# Mutational analysis of a nanobody designed against an Actinomycetes protein

The target was an unannotated protein, or possibly one domain of it, from an Actinomycetes bacterium.

Target sequence: MITMITKSGATNQIPCVGGVVVHEGKLLIVRRANEPGAGRWSIPGGRVEPGETHSQACVREVYEETGVEVMAGRILGSVERPSPSGGTYSIDDFSCVLVGPAQLTAGDDADEARWVTLSELESLPTVDGLLTELKSWYVFDSMV

Starting nanobody, numbered sequentially along the chain: EVQLVESGGGLVQAGGSLRLSCVASGITVEDAALAWYRQPPGNERDWVATIVDDIIKYADSVKGRFTVSRDNAKNTLYLQMNSLEPEDTATYYCWDDFHQIWGQGTLVTVSS

Predicted starting complex, target first:
Amino acid sequence: MITMITKSGATNQIPCVGGVVVHEGKLLIVRRANEPGAGRWSIPGGRVEPGETHSQACVREVYEETGVEVMAGRILGSVERPSPSGGTYSIDDFSCVLVGPAQLTAGDDADEARWVTLSELESLPTVDGLLTELKSWYVFDSMV
Amino acid sequence: EVQLVESGGGLVQAGGSLRLSCVASGITVEDAALAWYRQPPGNERDWVATIVDDIIKYADSVKGRFTVSRDNAKNTLYLQMNSLEPEDTATYYCWDDFHQIWGQGTLVTVSS
């Protein structure tokens, strides 16, 4: 029996956040630049930095990756992903509300950020588990 | 069924004030993520303000002049508009972010 150690160990947890932003039936997504999942689409997100709350990290990451400003609402759920360095990303995913223009600064229809309908999302190469997680949080109900 | 019904629009002189109402049904405004948007004639819909919980954010163009509030007993969201300018002329819409629902809009015309 192998010891279950790294998944729950505090020293191996890397706090991360993700932002679920839906506006006028479209979901905000970004294309991953780095492994794991390079070239696949996901919700915007990243690591929590020293001195910020998880909500603040979420707002910052959405802005950095897409150029849009949001308010972070409630946590929809948390997921764990293995990190390339051997630890575990512990990801809190927030429901976010757009507060400002919807124009994507970095993504002027470029590869890195898009607003997508549900059918567009389903046709894209997304990171493993993304569609299942969004469905479990009823995000698709907002993407009519 | 979620419905949002705006009212209170009209003609007002520059420098004047107006209060818009958005009466909600099918949701509780206290628990909702709600916003005001406006669409100037011949232009795209612009974000005005959003309230989530008790945190309110405003577009720069309206800060200090517009105030969002709620009356939970009447299930109503308000937009108090002061120091109105001709550039504030627009159809104003209430928006429920969770359900992705617009109201019908109420027209505000600010004359010089």

All structures and binding effects were computed rather than measured.

## 1. Mutant T50M

Against the target, T50M was predicted to perform far worse than the starting design, which served as the reference. The binder's T50, in CDR2, lay against target M71 on a strand and target V99 in a loop. With methionine there, the complex could not be modelled reliably. The longer side chain may have needed more room than this site offered.

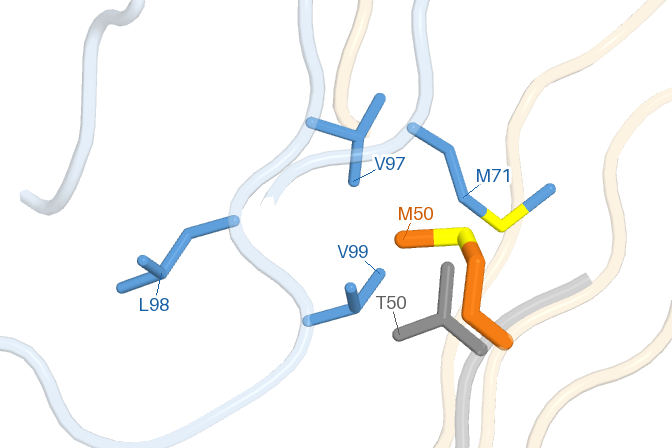
T50M, with the old side chain in gray, the new one in orange and target M71, V97, L98 and V99 in blue. Only one of the repeated predictions is pictured each time, with dashes for its possible hydrogen bonds; the text follows the consensus of the predictions, so the two can differ.

## 2. Mutant T50E/F98L

Much weaker binding was computed for T50E with F98L, and the reference was kept. In the reference, the binder's F98, in CDR3, formed a backbone hydrogen bond to S142 in a target helix. The mutant had no dependable placement. Leucine could in principle make the same bond, so placing a charged glutamate beside the target's nonpolar M71 and V99 seemed the likelier cause, although neither mutation was tested alone.

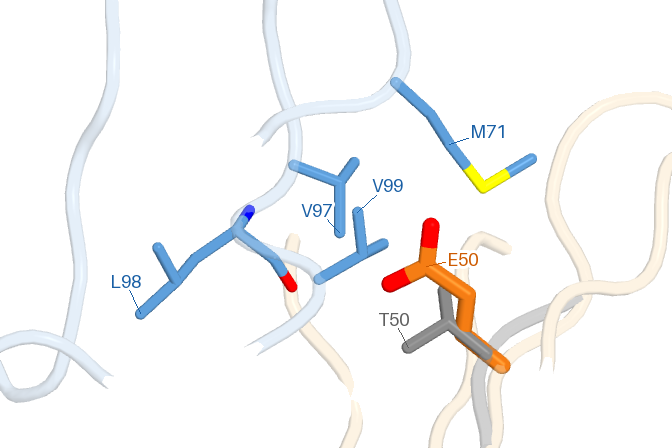
T50E overlaid on the earlier design's pose, beside target M71, V97, L98 and V99.

## 3. Mutant K57R/D97Q

The predicted affinity of K57R with D97Q was greatly diminished relative to the reference. The binder's K57, in CDR2, had formed a salt bridge with target E69 and rested on target M71, while its D97, in CDR3, contacted target V97. Arginine kept the positive charge in a bulkier form, and glutamine removed a negative charge while adding length. No trustworthy complex emerged, and the two effects could not be separated.

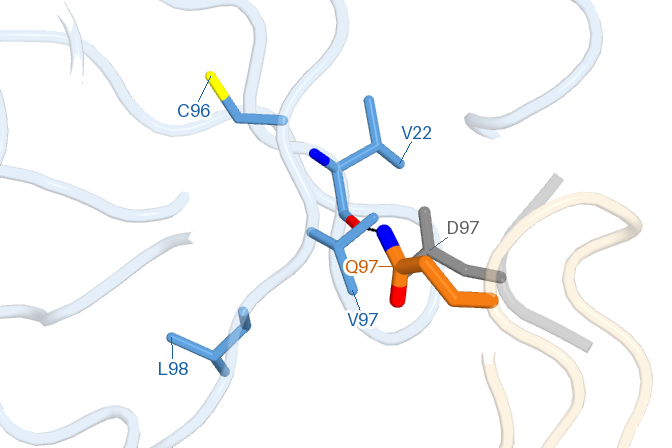
D97Q with target V22, C96, V97 and L98.

## 4. Mutant D97E

The consequence of D97E for complex formation was a large predicted loss. Where aspartate had fitted against target V97, glutamate left the binder's placement uncertain. Because the mutation preserved the charge and added only a methylene group, the result suggested a tight limit on side-chain length.

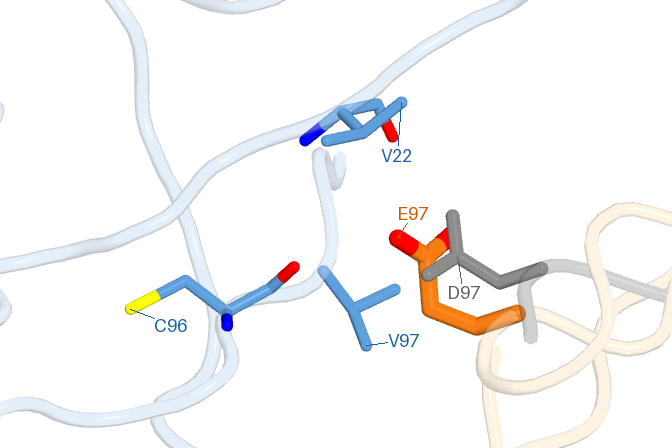
D97E beside target V22, C96 and V97.

## 5. Mutant D97R

The computed effect of D97R on binding was strongly unfavorable. A long, positive side chain replaced the short acid next to target V97, and no reliable binding mode was found. Since glutamate had also failed, excess length offered a simpler explanation than charge reversal.

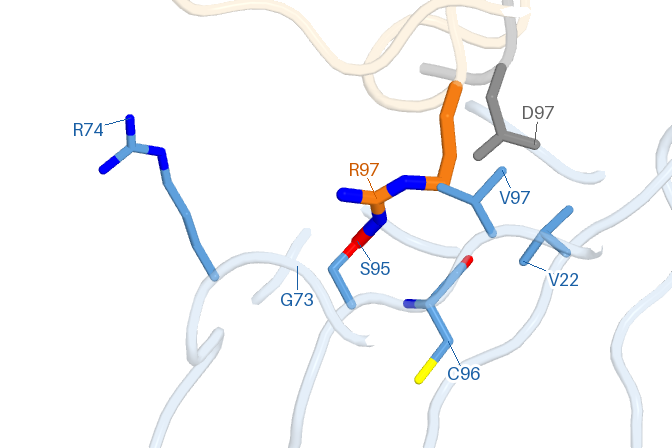
D97R among target V22, G73, R74, S95, C96 and V97.

## 6. Mutant D97I

With D97I, the binder's predicted affinity fell sharply, so the starting design remained the reference. Isoleucine might seem a better partner than aspartate for the nonpolar target V97, yet the mutant could not be positioned with confidence. Its branching close to the backbone, or the loss of a polar group, may have disturbed this part of CDR3.

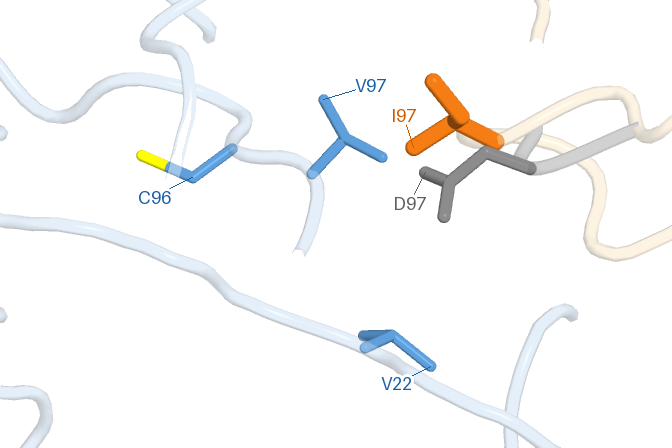
D97I next to target V22, C96 and V97.

## 7. Mutant I55S/F98Y

The I55S/F98Y mutant was predicted to perform better than the reference, and both mutations were carried forward. The binder's Y98 kept the backbone hydrogen bond to target S142 and gained packing against target R74, whose guanidinium group is a suitable partner for an aromatic ring. In CDR2, the binder's I55 had pressed against target M71, whereas the smaller, polar S55 only grazed it. That packing therefore appeared dispensable, but either mutation could have produced the gain.

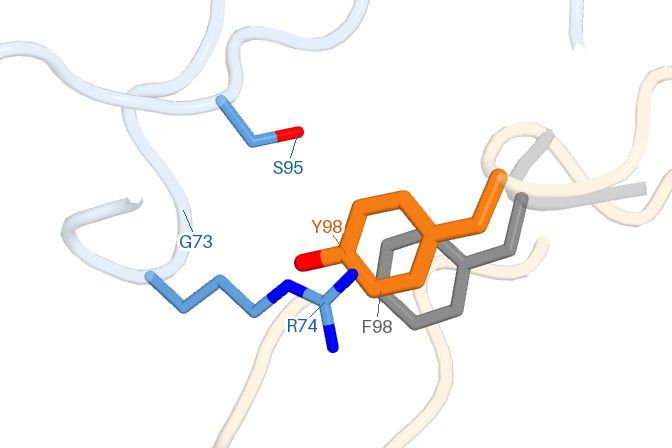
F98Y with target G73, R74 and S95.

## 8. Mutant T50G/I56E

For T50G with I56E, computed binding was far weaker than for the new reference. Glycine removed the side chain that met target M71 and V99, while glutamate added a charge where the binder's I56 had only brushed target M71. The resulting complex was too uncertain to interpret. Lost packing and a more flexible CDR2 backbone were plausible causes, though the new charge may also have contributed.

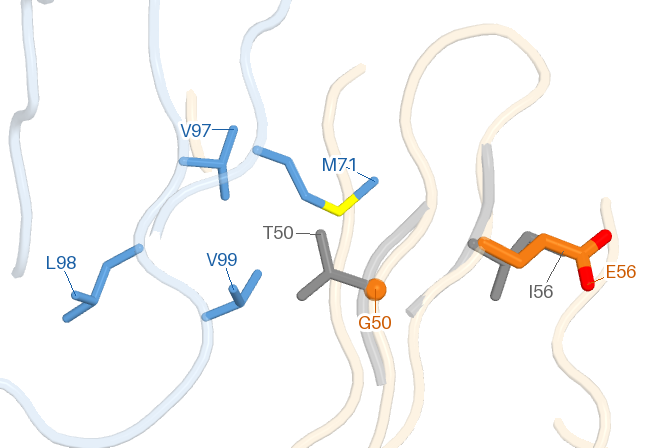
T50G and I56E superimposed on the earlier design's pose, with target M71, V97, L98 and V99.

## 9. Mutant T50W/V52L

Predicted affinity was severely diminished by T50W with V52L, and the pair was not retained. In the reference, the binder's T50 contacted target M71 and V99, and its V52 contacted target M71 and V97. Both mutations added bulk over this nonpolar patch, and no convincing bound arrangement remained. Crowding by tryptophan was a reasonable suspicion, given the result with methionine at the same position.

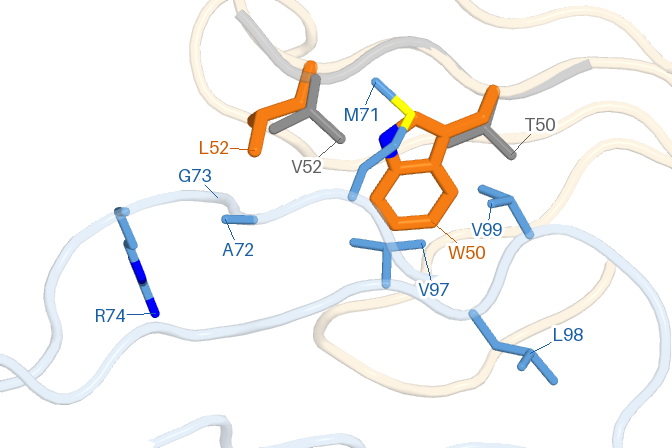
T50W and V52L placed on the earlier design's pose, near target M71, G73, V97 and V99.

## 10. Mutant D97N/Y98I

Together, D97N and Y98I brought a large predicted gain in complex formation, and this mutant became the reference. The binder's N97 lay against target V97 as aspartate had. Its I98 preserved the backbone hydrogen bond to target S142 but gave up the packing on target R74, so an aromatic ring was evidently not required.

These contacts did not explain the gain. Asparagine has nearly the shape of aspartate without the charge, which may have lowered the cost of shedding water beside a nonpolar surface. Its contribution could not, however, be distinguished from that of Y98I.

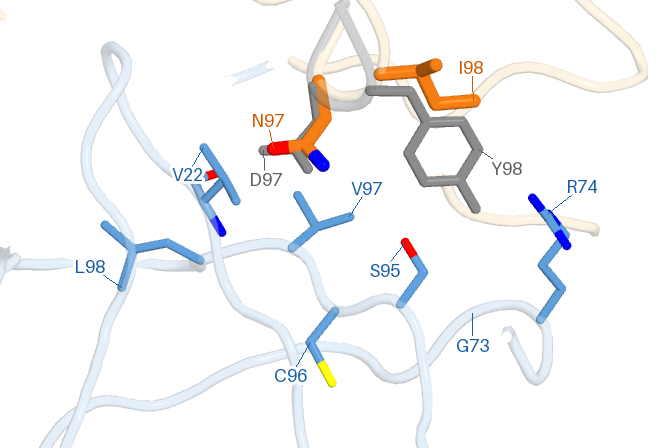
D97N and Y98I with target V22, R74, C96, V97 and their neighbors.

## 11. Mutant V52I/K57R

The modelled effect of V52I with K57R was unfavorable for binding, leaving the reference in place. The binder's I52 still contacted target M71 and V97 and now reached target G73. Its R57 maintained both the salt bridge to target E69 and the packing on target M71. No contact was lost that could account for the decline, and neither mutation could be singled out.

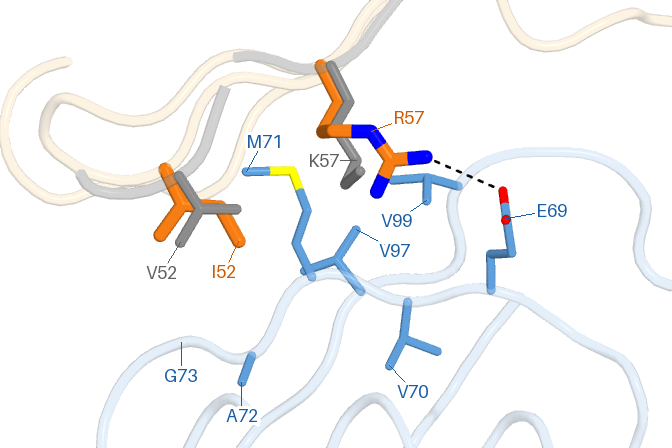
V52I and K57R with target E69, M71, G73, V97 and V99.

## 12. Mutant I56V

With I56V, predicted affinity stayed about where it was, and the mutation was not adopted. Isoleucine and valine each made only marginal contact with target M71. Trimming one carbon from such a peripheral CDR2 residue presumably changed little at the interface.

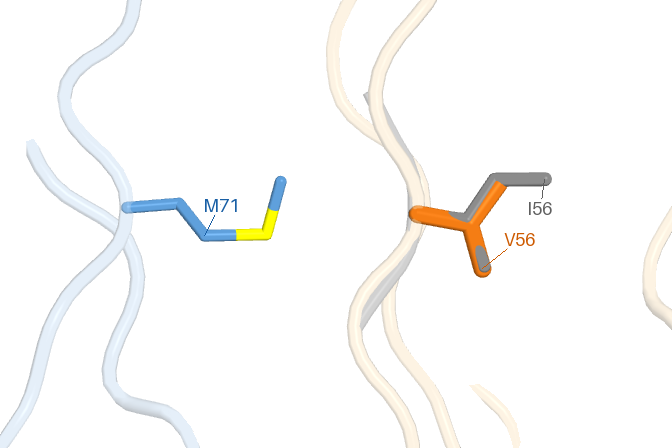
I56V near target M71.

## 13. Mutant S55I/W95Y

Against the target, S55I with W95Y was predicted to perform worse than the reference. Restoring the binder's I55 recovered its packing on target M71. In CDR3, the binder's Y95 lay against target H23, as tryptophan had, and added a hydrogen bond to the backbone of target E24. The decline was thus not apparent from the contacts. The smaller ring may have covered the histidine less well, or serine may have suited binder position 55 better.

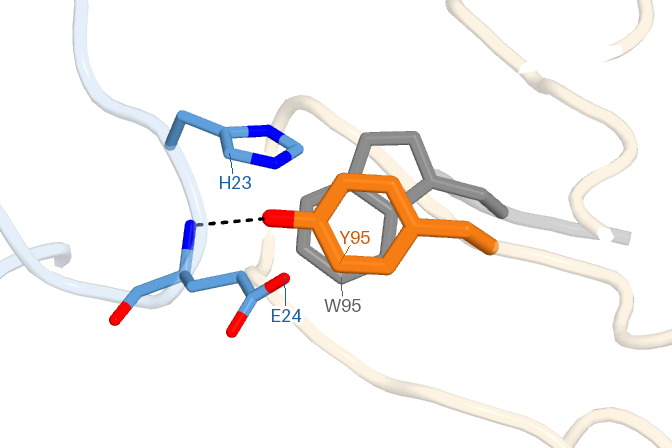
W95Y beside target H23 and E24.

## 14. Mutant V52A

Far weaker binding was computed for V52A, and the reference was unchanged. The binder's valine had rested on target M71 and V97, whereas alanine scarcely reached the methionine and lost the other contact. This single mutation suggested that binder position 52 needed enough nonpolar bulk to cover target M71.

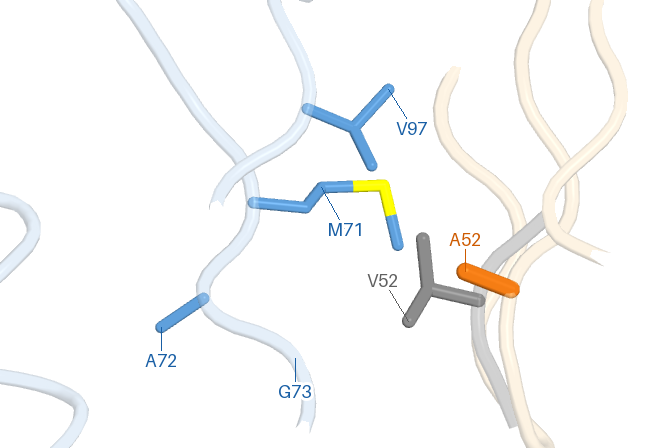
V52A with target M71, A72, G73 and V97.

## 15. Mutant S55Y/N97V

The predicted affinity of S55Y with N97V dropped far below that of the reference. A large ring replaced the binder's S55 at the fringe of target M71, and valine replaced the asparagine facing target V97. The mutant's binding geometry could not be established. Valine, like isoleucine, is nonpolar and branched near the backbone, so the result echoed D97I, although the tyrosine may also have interfered.

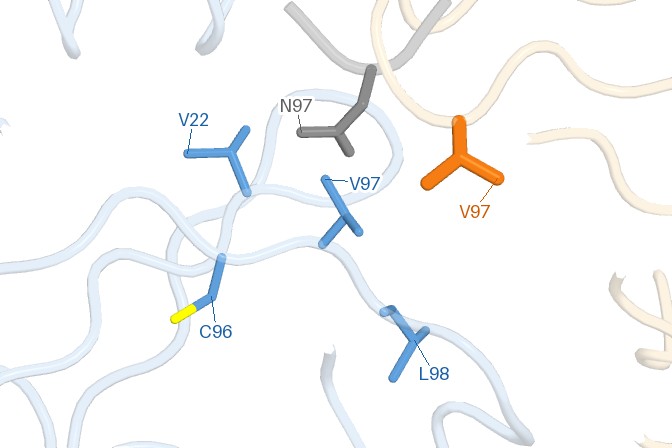
The binder's N97V beside target V22, C96, V97 and L98.

## 16. Mutant V52L

For complex formation, V52L produced a predicted gain, and it was carried forward. The binder's L52 packed against target M71 but no longer against target V97. Leucine's greater reach may have given a better fit to the methionine, which would agree with the poor result for alanine. The outcome also pointed to tryptophan as the main liability in T50W/V52L, although that mutant had a different CDR3.

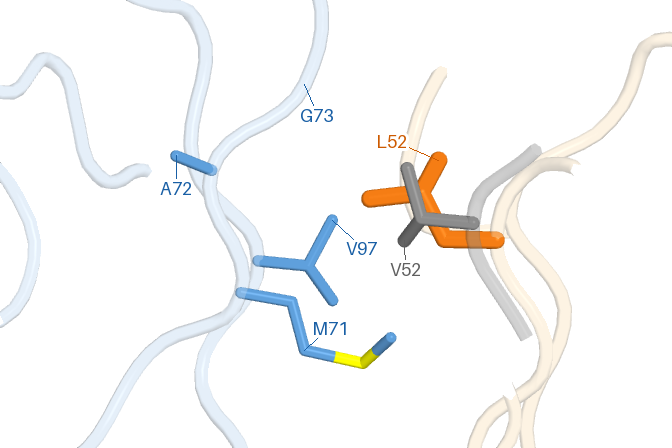
V52L with target M71, A72, G73 and V97.

## The final design and the target's preferences

The best design carried V52L, I55S, D97N and F98I relative to the start. It was predicted to bind far better than the starting nanobody, and its interface was modelled with confidence.

Final sequence: EVQLVESGGGLVQAGGSLRLSCVASGITVEDAALAWYRQPPGNERDWVATILDDSIKYADSVKGRFTVSRDNAKNTLYLQMNSLEPEDTATYYCWDNIHQIWGQGTLVTVSS

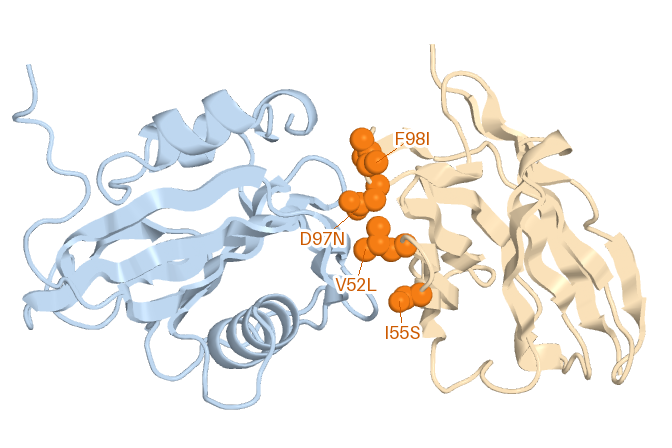
The final complex, with the target in pale blue, the binder in pale orange and side chains that differ from the start as orange spheres.

In CDR2, the predictions favored closely fitted side chains over target M71 and V99: a compact threonine at binder position 50 and a nonpolar leucine at 52, with the binder's K57 pairing with target E69. A small serine sufficed at binder position 55, and position 56 accepted isoleucine or valine. In CDR3, they favored a short, polar residue against target V97, with asparagine doing best in combination with the binder's I98. The hydrogen bond from binder position 98 to target S142 used the backbone and persisted with phenylalanine, tyrosine or isoleucine.

Residues kept from the start carried the rest of the modelled interface. The binder's Y37, W95 and W102 supplied aromatic packing around target H23 and E24, and its W47 covered target V99 and G100. Its Q100 hydrogen-bonded to the backbone of target V22, E24 and G25. Of these binder residues, only W95 was varied, so the importance of the others rested on their contacts alone.

The predictions argued against replacing the binder's T50, shrinking its position 52 to alanine, or placing longer or β-branched side chains at its position 97. V52I, K57R and W95Y also warranted caution, though each was tested only alongside another mutation.